# Editing a minibinder against an SRPBCC family protein

The target was an SRPBCC family protein from Acidimicrobiia.

Target sequence: MREAVDREFVVEAARDEVWPRLLDVQAVASWLPIMHSVNEVSSGVTGIDGSSFRAAFEDKVGPFTLRADLHIEVAGVRASEEVAIRARGEDRQIRSRIMIDAAARLSDAGPGQTRVRLSGSYEITGRVATLGAGVIRSKATKLIDTFCTNAATGLAST

Starting binder sequence: SRFREFLKSLSPEKRKKMLEKAGDFAKKRIEELESISPEEREEILEFRRKYAEYVEKNIDEYDEEELEDLGMLYEVLKYIEENS

Computed backbone of the complex, before any changes:
Amino acid sequence: MREAVDREFVVEAARDEVWPRLLDVQAVASWLPIMHSVNEVSSGVTGIDGSSFRAAFEDKVGPFTLRADLHIEVAGVRASEEVAIRARGEDRQIRSRIMIDAAARLSDAGPGQTRVRLSGSYEITGRVATLGAGVIRSKATKLIDTFCTNAATGLAST
Amino acid sequence: SRFREFLKSLSPEKRKKMLEKAGDFAKKRIEELESISPEEREEILEFRRKYAEYVEKNIDEYDEEELEDLGMLYEVLKYIEENS
């Protein structure tokens, strides 16, 4: 099953402060509680664009523990405006796969304020997908809302 | 079971609509299961049974919309087991 996602929030920080925080891969990964580690696999030619990472993912789905290694690629960067990623992972024990396409876009929202728009899609296939679209959508919605809450805090000026 | 009690609490229209969707889904699912090895078929059914058992024991973790979707899964499992 595949679902589109779109979220928008304003942070109390200027865009030139928000942008480098959005590119801090360790911080960004920490905004998703089920992400346990992130390590760079290869570097892009001109900065983070084209870089790839491996991240360990673990979450409970009913009585099961879904464990996957995500391959994450930075698919495009427009400095201070947009970063896009593509991620893929598989849990072979429960024979399930996840695919994610996501982008974060920044725009000015007033003095010292930045609008952040997170958009993309996720796709779940395999045994976990057989539990039903509502179960998966509910789990994904909770994770995405948690990420956005943590992102709003982590992107804001201290 | 608390899950069965929830299913019985649905309006006659909601329950009928859910059972119609579950019937269409079950037919398609049986065809898919017949196309794979008996061992793999049993693994998928066992995965679904374990999840359904978890829901029955932990029903308060699920909201009404989730339980309606899981109700369809539960009826599909019951139908497949009764006709296998």
């Amino acid at each position: 099953m595949r679902e589109a996602v779109d979220r928008e929030f304003v942070v109390e920080a200027a865009r030139d402060e928000v942008w480098p925080r959005l590119l801090d891969v360790q911080a960004v990964a920490s905004w998703l509680p089920i992400m346990h580690s992130v390590n760079e696999v290869s570097s892009g030619v001109t900065g983070i664009d084209g870089s790839s990472f491996r991240a360990a993912f673990e979450d409970k789905v009913g009585p099961f523990t879904l464990r996957a290694d995500l391959h994450i690629e930075v698919a495009g960067v427009r400095a201070s405006e947009e970063v896009a990623i593509r991620a893929r992972g598989e849990d072979r024990q429960i024979r399930s796969r996840i695919m994610i396409d996501a982008a974060a876009r920044l725009s000015d929202a007033g003095p010292g304020q930045t609008r952040v728009r997170l958009s993309g899609s996720y796709e779940i296939t395999g045994r976990v997908a057989t539990l039903g679209a509502g179960v998966i959508r509910s789990k994904a919605t909770k994770l995405i809302d948690t990420f956005c809450t943590n992102a709003a805090t982590g992107l804001a000026s201290t | 079971s608390r899950f069965r009690e929830f299913l019985k609490s649905l309006s006659p229209e909601k329950r009928k609509k859910m059972l119609e969707k579950a019937g269409d889904f079950a037919k398609k699912r049986i065809e898919e299961l017949e196309s794979i090895s008996p061992e793999e078929r049993e693994e998928i059914l066992e995965f679904r049974r374990k999840y359904a058992e978890y829901v029955e024991k932990n029903i308060d973790e699920y909201d009404e919309e989730e339980l309606e979707d899981l109700g369809m899964l539960y009826e599909v499992l019951k139908y497949i087991e009764e006709n296998s």

All structures and outcomes here were computed from models of the interface, not measured.

## Helices 3 and 4

The first candidate changed the binder from K to M at position 50, Y to W at position 51 and D to L at position 69, and was predicted to be strongly deleterious. In the starting design, K50 and Y51 on helix 3 lay against target F64, with Y51 also reaching target V61, G62, P63 and L131. On helix 4, D69 hydrogen-bonded to the backbone of target G134, which a leucine side chain cannot do. The candidate could not be placed reliably, and the starting design remained the running best.

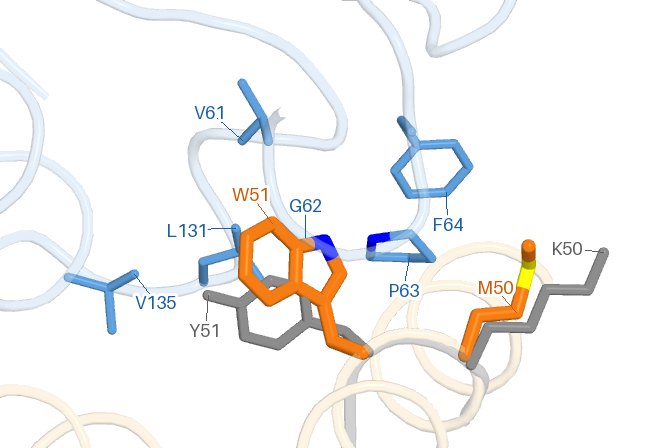
Y to W at position 51 and K to M at position 50 near target F64 and L131, with old side chains gray, new ones orange and target residues blue. In every panel, a dashed line is a polar contact in that particular model; the text goes by what most predictions agree on, which may be fewer bonds.

R to I at position 48 and E to Q at position 66 brought a large predicted benefit. I48 grazed target T130, as arginine had, and also L131. Q66 kept glutamate's hydrogen bond to target S138 and added contact with target G134 and V135. Uncharged side chains may suit this largely nonpolar stretch, although neither edit was tested alone. Both were carried forward.

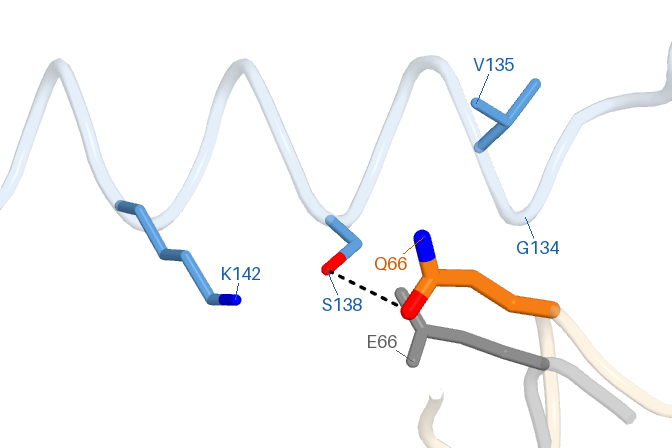
E to Q at position 66 beside target G134, V135 and S138.

## Around target T130

R to G at position 29 with E to Q at position 43 was predicted to be highly deleterious relative to the new running best. R29, on helix 2, had hydrogen-bonded to the backbone of target T130, while E43, on helix 3, formed salt bridges with target R95 and R127. No dependable binding arrangement emerged, perhaps because glycine removed one side chain and glutamine neutralized the other.

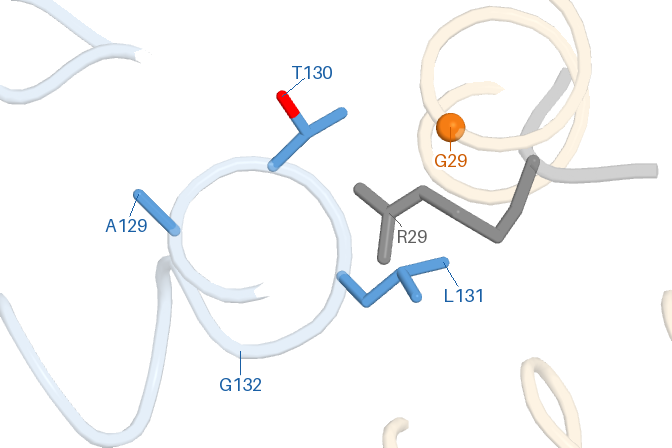
R to G at position 29 near target T130.

A large deleterious effect was predicted for E to I at position 43, I to F at position 48 and M to P at position 72. F48 reached target V128, L131 and G132, but I43 lost the salt bridges, P72 lost methionine's light contact, and the binder shifted. Proline may also have distorted helix 4.

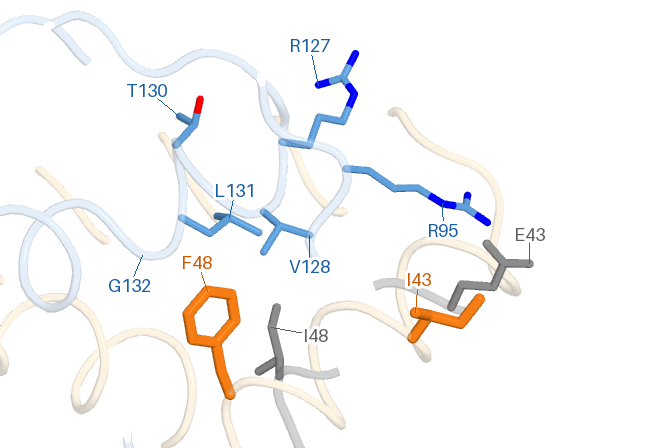
I to F at position 48 and E to I at position 43, with target R95, R127 and L131.

The next candidate combined F to K at position 25, R to K at position 29 and E to K at position 61, and was predicted to be beneficial. K29 still rested on target T130, without arginine's hydrogen bond, and binder D69 exchanged a backbone hydrogen bond to target V135 for one to A133. Positions 25 and 61 had no persistent target contact before or after, so the contacts did not clearly explain the gain. All three edits joined the running best.

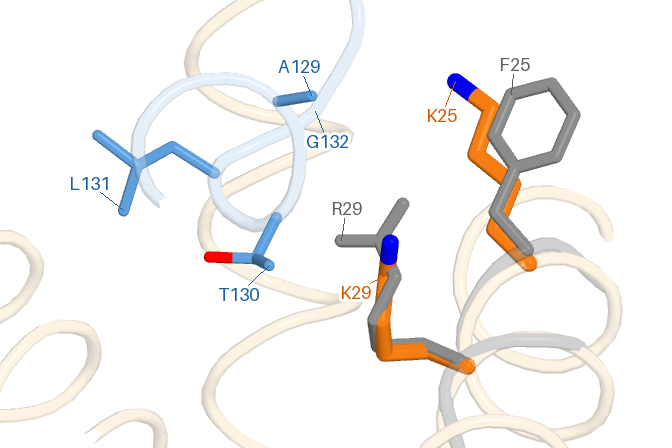
R to K at position 29 and F to K at position 25, with target A129 to G132.

## Target F64 and the stretch from R127 to S138

Y to R at position 54, Q to H at position 66 and D to K at position 69 were together predicted to be very deleterious. Y54 had covered the target's G62–P63 loop, Q66 had met target G134 and V135, and D69 had hydrogen-bonded to the backbone of target A133 and G134. Lysine cannot accept such bonds, which may be one reason the candidate's placement was uncertain.

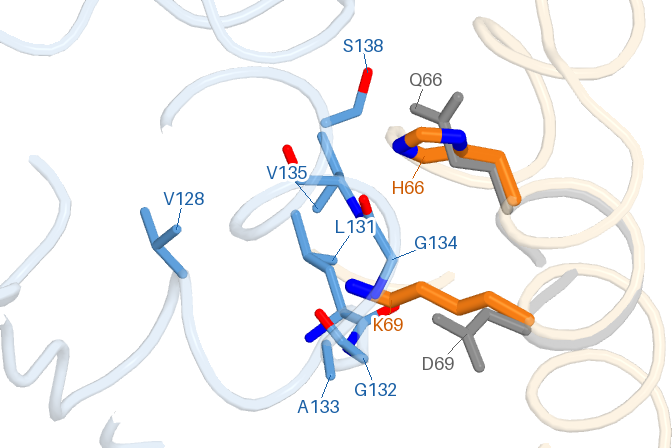
D to K at position 69 and Q to H at position 66, overlaid on the earlier pose near target A133 to V135.

F to L at position 47 and E to I at position 65 had a strongly deleterious predicted effect. On helix 3, F47 had nestled among target F64, I94, R127, V128 and L131; the smaller leucine missed I94 and V128. I65 stayed against target G134 but lost glutamate's salt bridge to target R137. Either loss could have mattered.

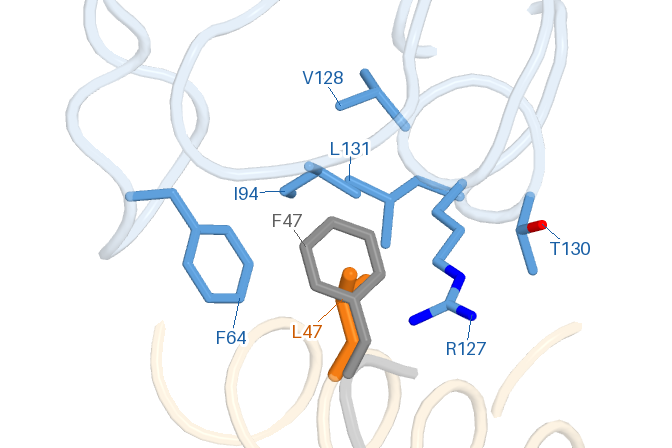
F to L at position 47 among target F64, I94, V128 and L131.

For K to R at position 50, D to E at position 69 and M to W at position 72, the prediction was severely deleterious. R50 preserved the contact with target F64, and W72 settled against target T130 and L131, but E69 lost its hold on the target backbone. Since the charge there was unchanged, aspartate's shorter reach may have been important.

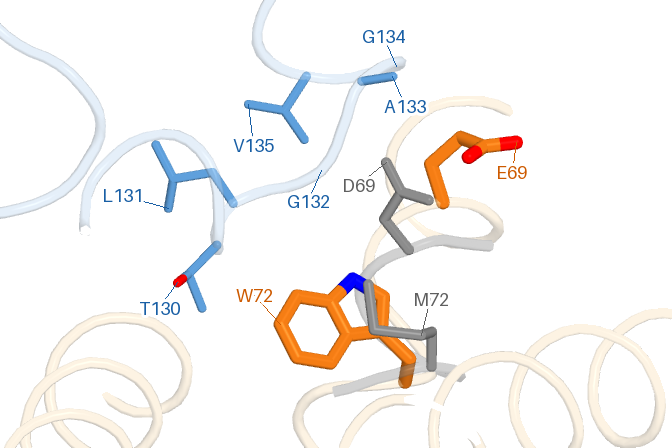
D to E at position 69 and M to W at position 72 along target T130 to V135.

E to L at position 43 with L to M at position 73 was predicted to be highly deleterious. M73 touched target L131 as leucine had, whereas L43 merely brushed target R127. The missing salt bridges to both target arginines were the likelier cause.

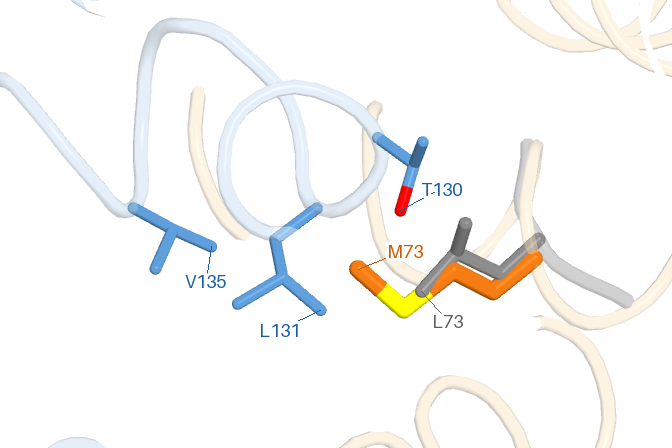
L to M at position 73 beside target L131.

## The face of helix 3

Changing E to F at position 43 and Y to K at position 54 was predicted to be strongly deleterious. Phenylalanine offered no negative charge to target R95 and R127, and lysine had no ring to lay over target P63. The modelled placement was too uncertain to reveal new contacts.

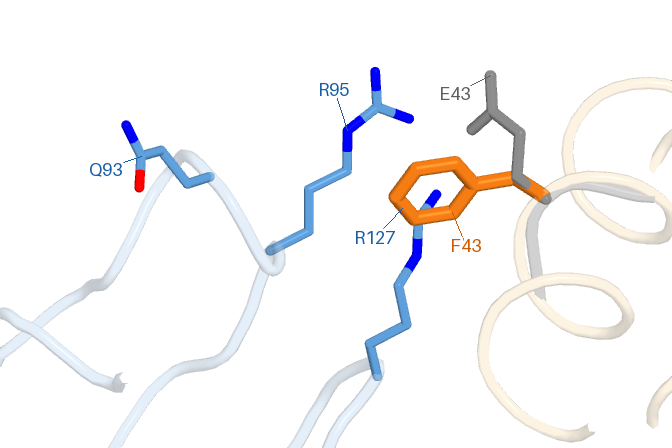
E to F at position 43, overlaid on the earlier pose near target R95 and R127.

A very deleterious result was predicted for F to R at position 47, K to M at position 50 and Y to I at position 51. F47 and K50 had both met target F64, while Y51 touched target V61, G62, L131 and V135. No reliable complex emerged, plausibly because both rings were removed and a charge was introduced opposite a mostly hydrophobic patch.

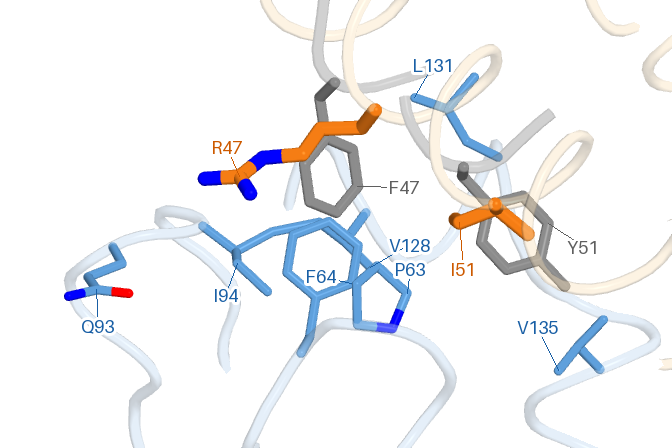
F to R at position 47 and Y to I at position 51, with target F64, I94 and L131.

I to V at position 44 with F to L at position 47 was predicted to be deleterious, though less severely. V44 retained isoleucine's contact with target T130. L47 kept target I94 this time but again missed V128, suggesting that leucine filled this site less completely than phenylalanine.

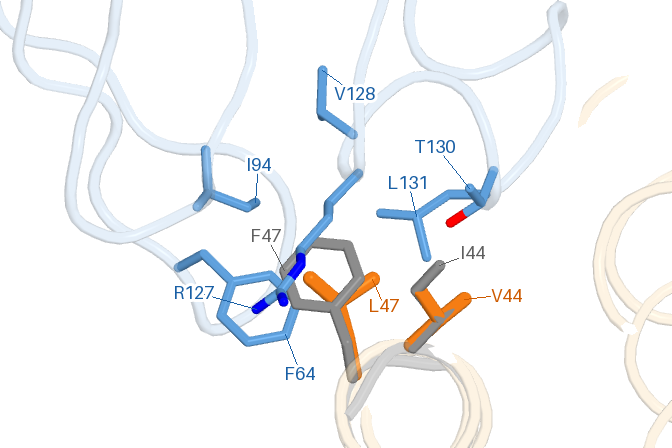
F to L at position 47 and I to V at position 44 near target I94, V128 and T130.

## Helix 4 and the preceding loop

E to D at position 65 and D to M at position 69 were predicted to have a large deleterious effect. The shorter D65 no longer reached target G134 or R137. M69 lay against target G134 and V135 without aspartate's hydrogen bonds. Nonpolar contact apparently could not make up for these polar losses.

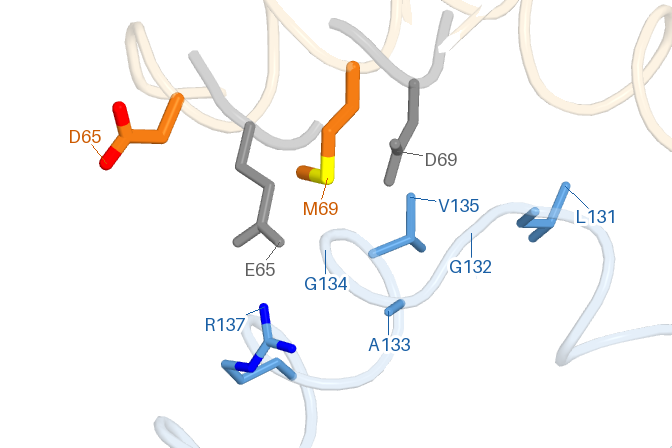
D to M at position 69 and E to D at position 65, with target G134, V135 and R137.

The prediction for Y to L at position 62 and M to L at position 72 was strongly deleterious. In the binder's loop, L62 lost tyrosine's faint contact with target G62, while L72 leaned on target L131. Elsewhere, binder E43 lost its salt bridge to target R127 and binder I44 left target T130, so the cost may have been indirect.

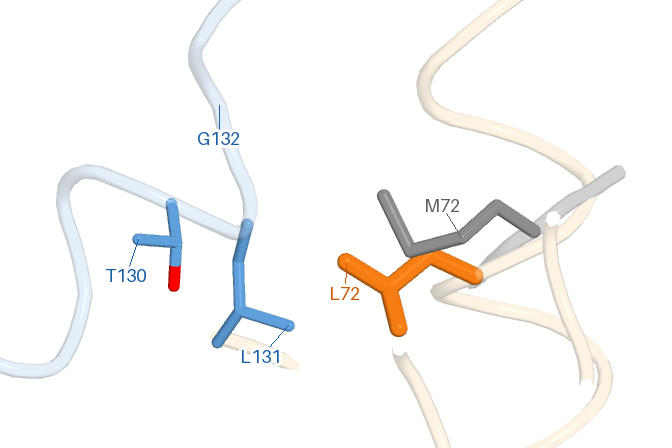
M to L at position 72 near target T130, L131 and G132.

## The center and margins of the interface

I to V at position 48, K to Q at position 50 and Y to F at position 62 were predicted to be highly deleterious. V48 and Q50 kept their predecessors' contacts, F62 no longer grazed target G62, and binder Y51 lost target V61. These small differences did not explain so large an effect.

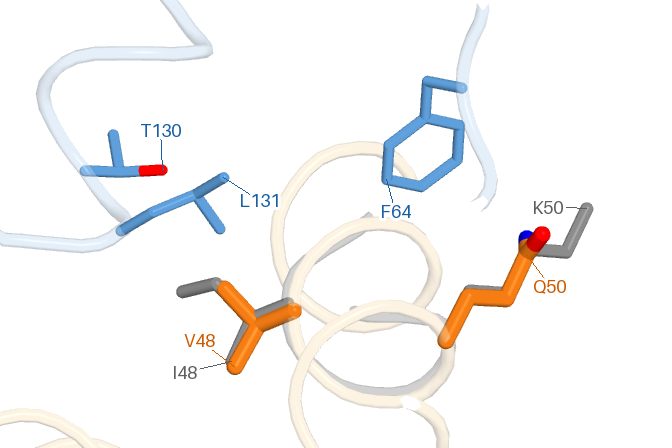
K to Q at position 50 and I to V at position 48, with target F64, T130 and L131.

A candidate with F to E at position 47, Y to L at position 51 and D to E at position 69 was predicted to be very deleterious. It lacked both rings that had met target L131 and lengthened the side chain that had bonded to the target backbone. Without a trustworthy placement, these effects could not be separated.

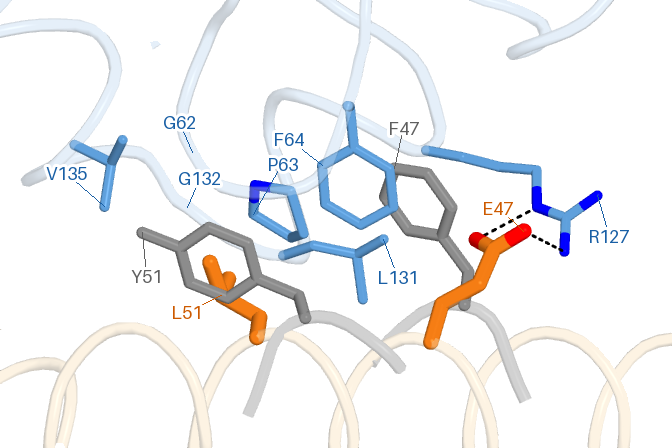
F to E at position 47 and Y to L at position 51 near target F64 and L131.

I to S at position 48 with D to E at position 63 gave a severely deleterious prediction. S48 still brushed target T130 but not L131, and E63 lost a glancing contact with target S138. Binder Y51 and L73 also parted from target V61 and L131, respectively, hinting that marginal residues helped position their neighbors.

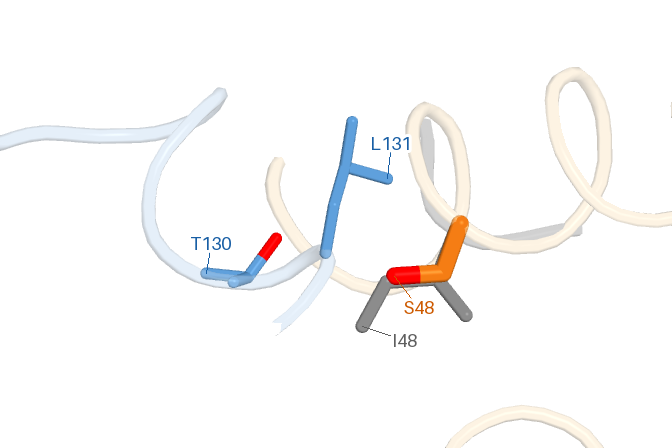
I to S at position 48 beside target T130 and L131.

E to W at position 43 and Y to I at position 54 were predicted to be strongly deleterious. The edits removed the charge paired with target R95 and R127 and the ring covering target G62 and P63. No convincing arrangement was found, suggesting that hydrophobic bulk was a poor substitute.

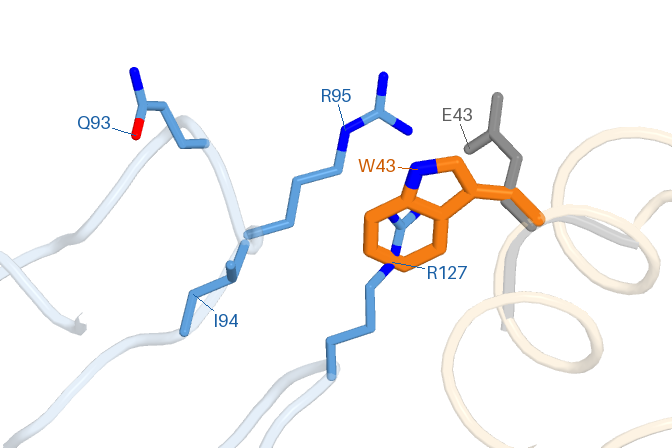
E to W at position 43, overlaid on the earlier pose near target R95 and R127.

## The whole interface

The best design overall was the fifth candidate, a large predicted improvement on the start. It carried K25, K29, I48, K61 and Q66.

Its sequence: SRFREFLKSLSPEKRKKMLEKAGDKAKKKIEELESISPEEREEILEFIRKYAEYVEKNIDKYDEEQLEDLGMLYEVLKYIEENS

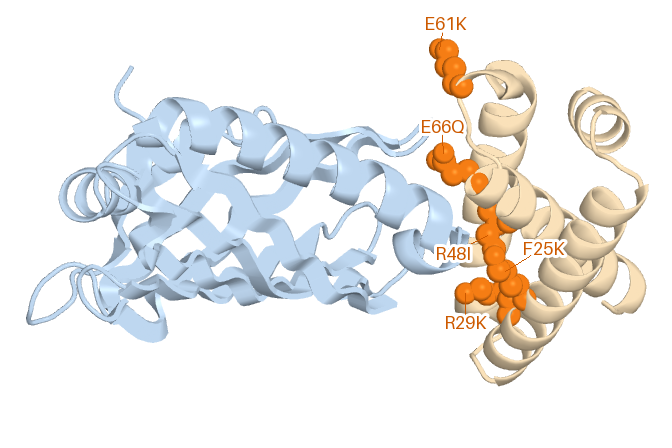
The final complex, with the target pale blue, the binder pale orange and side chains that differ from the start as orange spheres.

The predictions favored aromatic binder residues at 47, 51 and 54, covering the target's hydrophobic surface around F64 and L131 and its G62–P63 loop. They also favored well-placed acids: E43 for target R95 and R127, E65 for target R137, and the short D69 for the backbone of target A133 and G134. Binder K29, I44, K50, Q66 and L73 supplied surrounding contacts, with nonpolar I48 at the margin.

They disfavored candidates that removed those rings, neutralized or resized those acids, or altered positions 62, 63 or 72. Because every candidate combined edits, each preference at a single position remained an inference.